Mutating a minibinder against a carbon-nitrogen hydrolase

The target was a carbon-nitrogen hydrolase family protein from Bacillaceae, possibly a single domain of it. The binding site combined helical surfaces with neighboring loops.

Target sequence: MVVEHLLLQEKNSITIALAQISVIDGDIISNIKKHCDVIETTGKNNGDFVIFPELSLTGYELDRANQLAFSIKDERLIDIQNCCINNKVNAVVGAPVRLGKDLFICSLIFFKDGTFELYIKHFLHPGEEHYFIPGDLNPKVIEKNEIFSFAICADSSSPIHSSNAYYINTSVYITSALLSTNGYENDTMVLQHTAKYYNMTVLMANYCGETGGYKAAGGSCAWNSKGKLIGKMAPNTEGLLIIECTDTREWLLNKIIAF

Starting 85-residue binder: MKLPEELKNEEIKKLLKEALEKVEKTDDIDEMVDAMFEFKKKVKDKYDPDEVFVATHFLLFTAEKGAIDPQKLFWKFKEKLKEEQ

Computed backbone of the complex, before any changes:
């Protein structure tokens, strides 16, 4: 049958974009538009997934988090959800989220089928505890035979966090981060070793430029399950690092798109 | 306690065992942080980086798993690393 033959020939490969962007601190409307533009570009380049940096919808705004926070049903998120549906792209988007009276650092996971999941940062960086509560919500995500687990910045430095990812059979460990120039080398060395130690592909999406008074290092990158670097963005370039897991489960650099 | 099989260097194994004993005998977060920090100083720039990662990872995992408040242990350790730079 022609339809059955076409379905059997559907590629099992997955293409993932790491979005290295700058944002406008506190300007949610402009940042949403930028996220939608990046999601559209991801879809035009056959990306299945795009990963944004930590707190990407607001920038790294700790003291303003209370006024900038999103609710789960926040109407401002509708444009991102529609962009994911229209472009057939899943997106991992950073935001401060209010649940009840508490604030959390979250990844909002928008799926191309219109569904949505929430990941909450488990391990706060020093200073964040004055504004945010740590959480333990970690959704199970399976896409094209890869099992995704999420981390936000300091989460990936915690051995109990990465070991939990291993024990739930994670194949792709995704970190949305703000890595400053001072911490970049040490934090990426930990990520590289984590990939090798647990036999997981590790992805890290970082900012470029400045946010929250920090100079972001750029250098968004990925390592395969043997700790080999798949690709790395230049420090100051806005763009997409696009990687691909082939049908034979080899992780390769697809391309780099500068904005 | 069985040490990670990846560790081959006897000096690293000895240092790790000493740090584990300190971490496991206490419920005090500051004492755990001190033990983890002293281990990190003792192995810095002296051994195979792969073995240093494995040993450090195992120590921190053991401390976090044994702690009453693993998240507080984590950010106190990160805070101490920042202060000693």

The binder met the site mainly through its third helix, including positions 50 to 64, and its fourth, including positions 70 to 82. Below, residues numbered up to 85 belong to the binder, and those above 100 to the target. All structures and binding changes were computed predictions, never confirmed by measurement.

1. The first trial combined D50N, V54R, F61Y and E79D. Asp50 had hydrogen-bonded to His193 and formed a salt bridge with Lys196, Val54 lay against Tyr197, Phe61 covered Pro159, Ile160 and Ser163, and Glu79 grazed Pro126. With these on the binder, predicted binding was far down versus the starting design, and no reliable pose emerged. Losing a charge pair or making nonpolar contacts more polar could have hurt, but no mutation could be singled out.

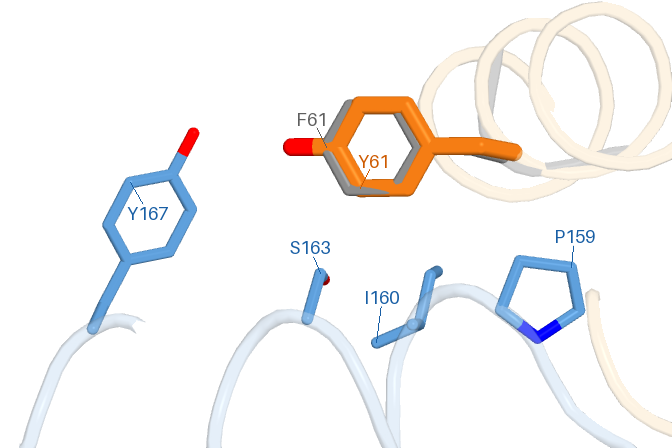
F61Y near target Pro159, Ile160, Ser163 and Tyr167, with the old side chain gray, the new one orange and target residues blue. Throughout, dashed lines are the polar contacts of just the one model drawn; the text follows the consensus of the predictions, so the two can differ.

2. H57Y replaced a histidine that touched Pro159, Tyr197 and Tyr198 and hydrogen-bonded to Tyr198. Due to H57Y, the modelled interaction was severely undermined. Tyrosine kept the same three packing partners but bonded to Ser162 instead, while binder Phe53 and Val54 lost contact with Tyr197. The longer ring probably shifted the helix, at a cost that new contacts elsewhere did not repay.

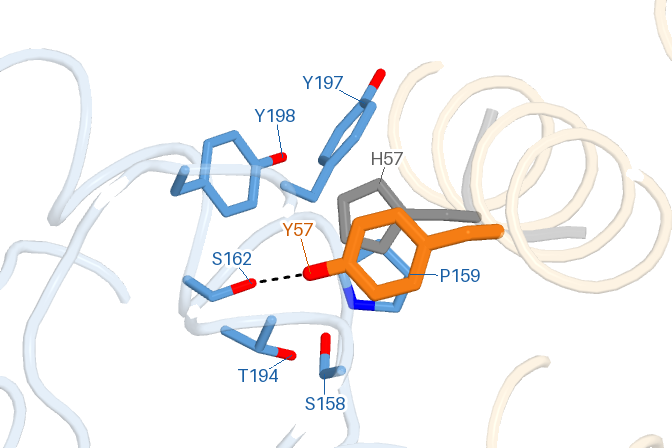
H57Y with target Pro159, Ser162, Tyr197 and Tyr198.

3. E64L replaced a glutamate that rested on Ile160 and hydrogen-bonded to Ser158 and the Ile160 backbone. Scored against the target, the variant showed a large loss in predicted affinity. It could not be placed with confidence. Leucine's side chain cannot accept hydrogen bonds, so it would presumably have left those polar groups covered but unpaired.

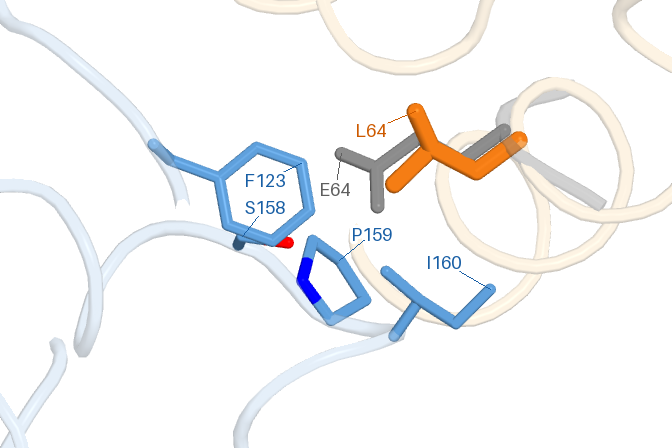
E64L with target Phe123, Ser158, Pro159 and Ile160.

4. F53S changed the ring that sat against Val190, His193 and Tyr197. It was expected to weaken binding greatly, and yielded no dependable pose. Small, polar serine probably left this broad patch of target helix uncovered.

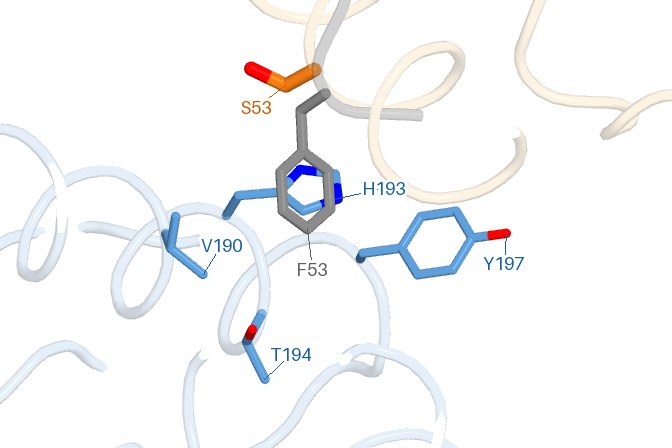
F53S with target Val190, His193, Thr194 and Tyr197.

5. F53K put lysine in place of the same ring, opposite Val190, His193 and Tyr197. With F53K on the binder, computed binding was sharply down versus the running best, again without a settled pose. Together with serine, this suggested that the patch wanted a flat, nonpolar face, which a long, charged chain could not supply.

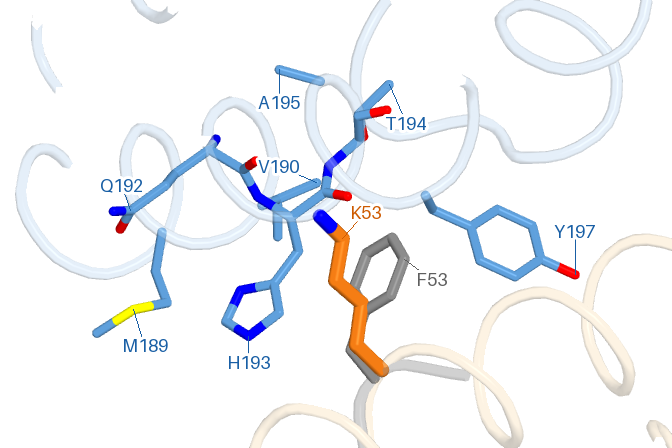
F53K with target Val190, His193, Thr194 and Tyr197.

6. D50E, F53I, H57Y and W75M came together. They altered the Lys196 salt bridge, the two rings flanking Tyr197, and a tryptophan lying on Pro126. The predicted interaction was badly undermined, leaving the pose uncertain. H57Y had already been costly alone and may have sufficed, so little could be learned about the others.

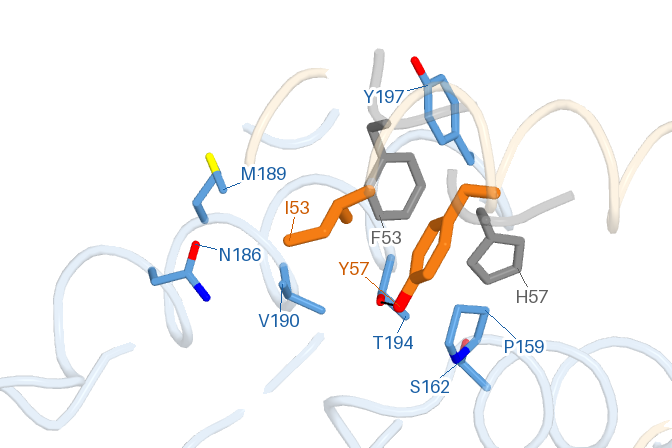
H57Y and F53I with target Pro159, Ser162, Val190 and Tyr197.

7. This trial combined P70K, Q71N, L81V and K82Y. Pro70 had brushed Phe123, while Gln71 touched Phe123 and Pro134 and bonded to the His122 backbone. Leu81 and Lys82 had no lasting target contacts. The variant showed a gain in predicted affinity and became the running best. Lys70 and Asn71 lay against Phe123, and both Asn71 and binder Trp75 bonded to the Leu124 backbone. Val81 skimmed Asn186, while Tyr82 reached Gly183 and Asn186 and hydrogen-bonded to Asp187. Binder Glu6 also met Tyr197. A wider footprint and better backbone pairing plausibly helped, though the credit belonged to the group.

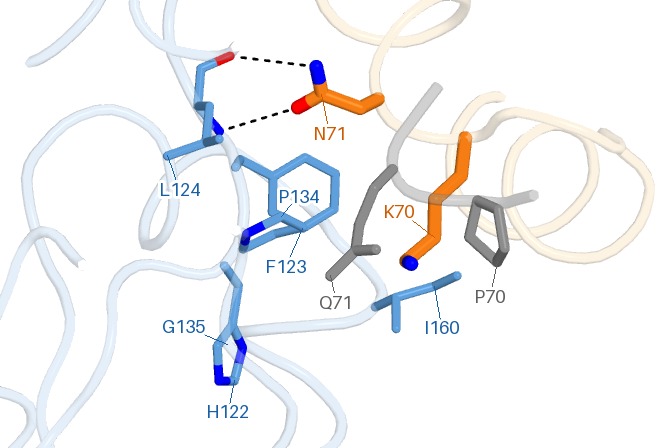
Q71N and P70K with target His122, Phe123, Leu124 and Pro134.

8. E79M replaced the glutamate at the edge of Pro126. It was expected to leave binding about as it was, and was not kept. Methionine made fuller contact with the proline, but a small nonpolar contact at the rim apparently added little.

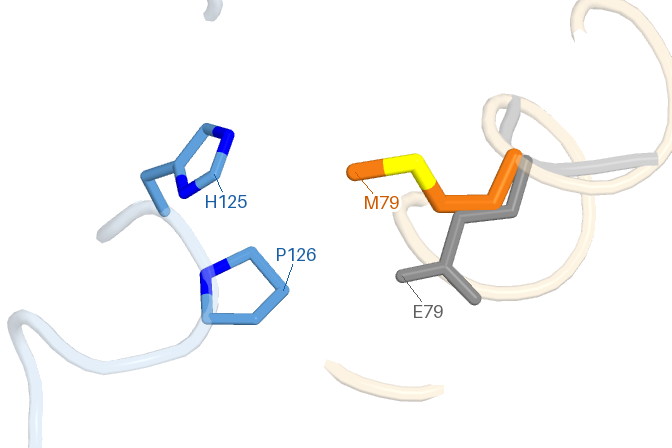
E79M with target His125 and Pro126.

9. F74V replaced a ring that contacted Phe123, Ala154, Ser157 and Ser158. With F74V on the binder, predicted binding was up, making this the running best. Valine touched only Phe123, but its binder neighbors gained: Lys78 hydrogen-bonded to Ser157, Asn71 packed against Leu124, and Glu64 reached Phe123 while giving up its Ile160 backbone bond. The ring may have crowded the site, so that a smaller residue let the helix settle.

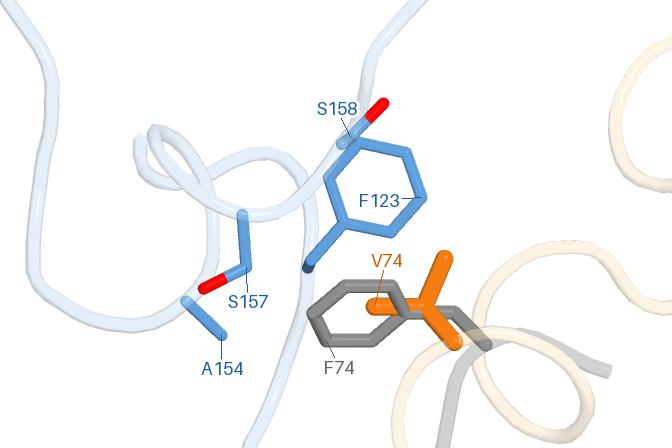
F74V with target Phe123, Ala154, Ser157 and Ser158.

10. N71R replaced the asparagine that nestled against Phe123 and Leu124 and bonded to the Leu124 backbone. Due to N71R, the modelled interaction was heavily undermined, and no trustworthy pose remained. Arginine's length or charge was probably hard to accommodate against this loop.

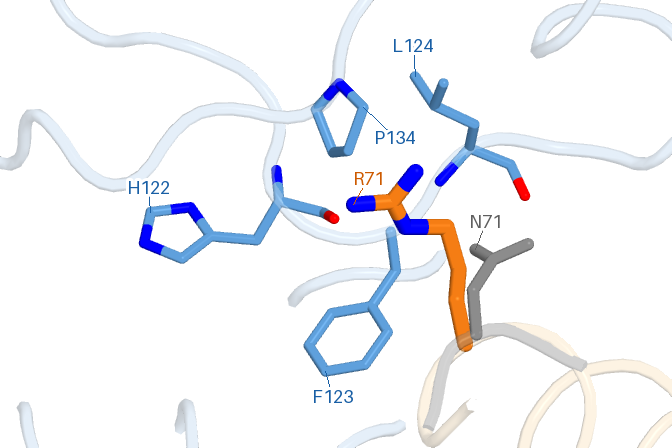
N71R with target His122, Phe123, Leu124 and Pro134.

11. E6Q, D50R, F53Y and E79D were tried together. Glu6 had touched Tyr197, Asp50 paired with Lys196, Phe53 covered Val190, His193 and Tyr197, and Glu79 lay just beside Pro126. The variant showed a steep loss in computed affinity and no clear binding mode. Repulsion between Arg50 and Lys196 was one plausible cause, but it was not tested alone.

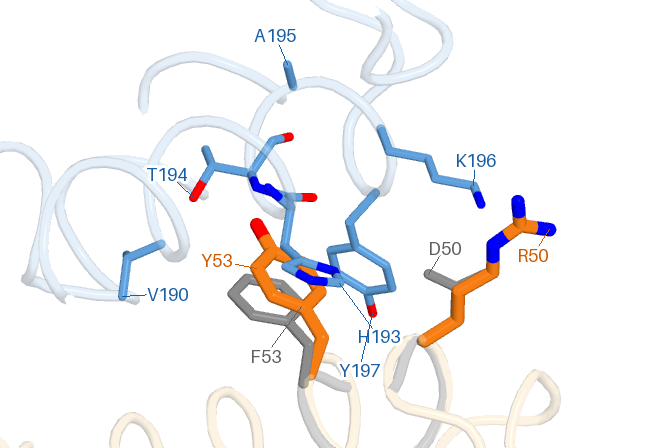
F53Y and D50R with target Val190, His193, Lys196 and Tyr197.

12. N71I again replaced the asparagine contacting Phe123 and Leu124. It was expected to leave binding essentially unchanged, so Asn71 stayed. Isoleucine lost the Leu124 hydrogen bond but fitted against His122, Phe123 and Pro134, and binder Glu64 regained its Ile160 backbone bond. These gains apparently balanced the loss. Considered alongside arginine, this suggested that a compact, neutral side chain mattered more here than one particular bond.

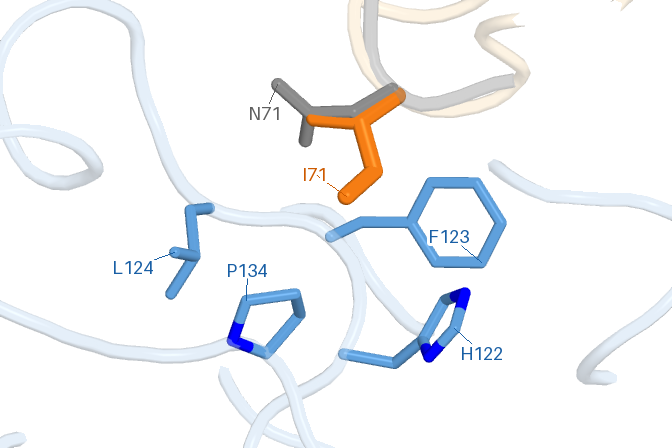
N71I with target His122, Phe123, Leu124 and Pro134.

13. E64V replaced the glutamate, which at this stage touched Phe123 and Ile160 and bonded to Ser158. With E64V on the binder, predicted binding was far below the running best, and the placement was unreliable. As with leucine, the likely problem was the missing hydrogen-bond acceptor for Ser158.

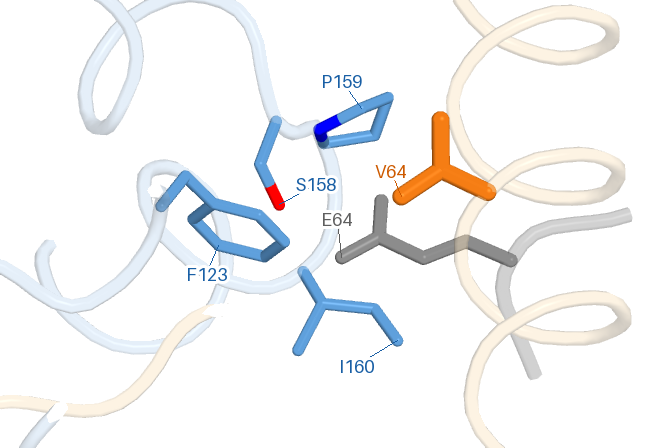
E64V with target Phe123, Ser158, Pro159 and Ile160.

14. L60F changed a leucine resting on Pro159. Due to L60F, the modelled interaction was reinforced, and the variant became the running best. Phenylalanine kept the same partner, while binder Glu64 recovered its Ile160 backbone bond and Lys78 reached Ala154. Aromatic faces stack well on proline rings, which may have seated the binder more snugly.

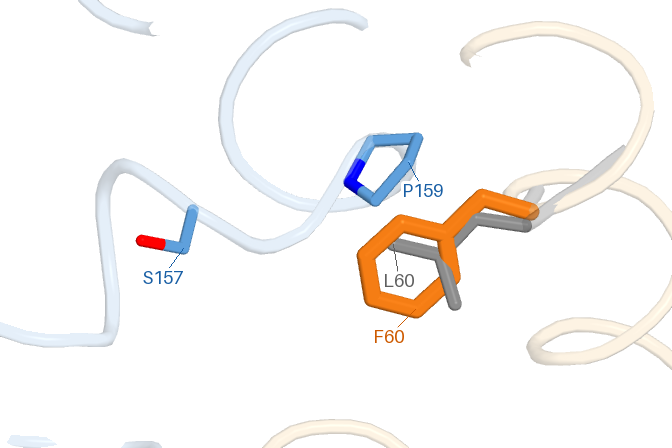
L60F with target Ser157 and Pro159.

15. This trial combined D50Q, F60Y, E64K and Q85S. Asp50 had paired with Lys196, Phe60 lay on Pro159, Glu64 bonded to Ser158 and the Ile160 backbone, and Gln85 grazed Asn182 and Asn186. The variant showed a large loss in predicted affinity. The binder adopted a different pose, with Tyr60 and Lys64 at Glu117, Gln50 at Ser163, Asn164 and Tyr167, and Ser85 at Asp102. Removing both acidic anchors may have dislodged it, although the four effects could not be separated.

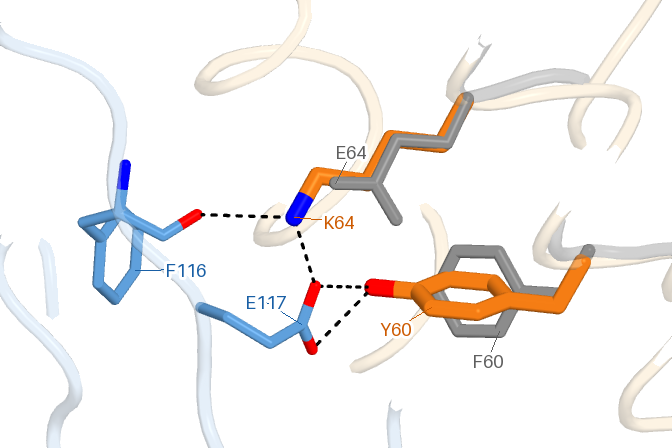
E64K and F60Y with target Phe116 and Glu117.

16. V54F, E64Y, N71M and V74N came together. Val54 had touched Tyr197, Glu64 bonded to Ser158 and Ile160, Asn71 engaged Phe123 and Leu124, and Val74 lay against Phe123. The set was expected to weaken binding greatly and gave no convincing pose. Losing Glu64 fitted the earlier results, but the added bulk at 54 or polarity at 74 could also have contributed.

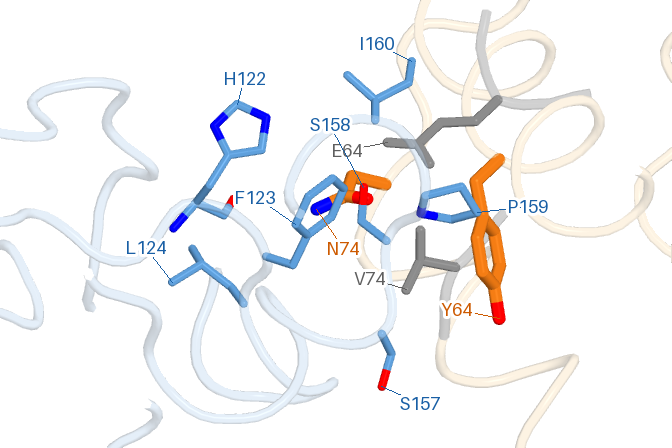
E64Y and V74N with target Phe123, Ser157, Ser158 and Ile160.

The best design overall came from trial 14 and carried L60F, P70K, Q71N, F74V, L81V and K82Y. Its predicted binding was far better than that of the start, and its interface was modelled with confidence.

Final sequence: MKLPEELKNEEIKKLLKEALEKVEKTDDIDEMVDAMFEFKKKVKDKYDPDEVFVATHFLFFTAEKGAIDKNKLVWKFKEKVYEEQ

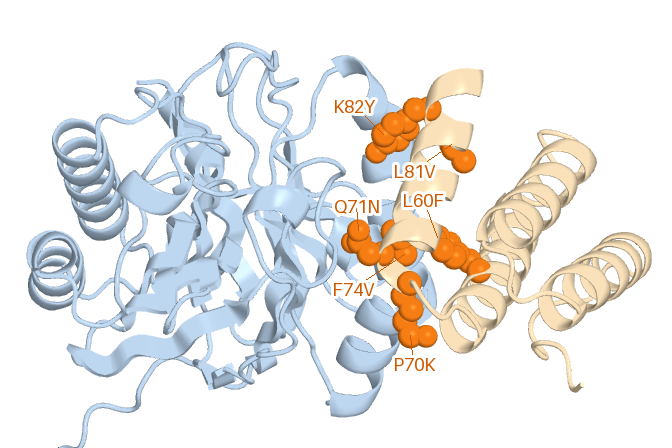
The final complex, with the target pale blue, the binder pale orange and side chains differing from the start as orange spheres.

On the binder's third helix, the predictions favored a nonpolar ring at 53 against His193 and Tyr197, histidine at 57 bonding to Tyr198, phenylalanine at 60 on Pro159, and glutamate at 64 for Ser158 and the Ile160 backbone. Asp50, paired with Lys196, and the nonpolar Val54 and Phe61 were retained, though never varied alone.

On the fourth helix, they favored a compact, neutral residue at 71 and valine over phenylalanine at 74, both facing Phe123. Trp75 bonded to the Leu124 backbone, and Lys78 engaged Ser157 and Asp187. Tyr82 offered a ring and a hydroxyl to the patch around Asp187, though its benefit was not isolated. The predictions argued against small polar or charged residues at 53, tyrosine at 57, aliphatic residues at 64 and arginine at 71.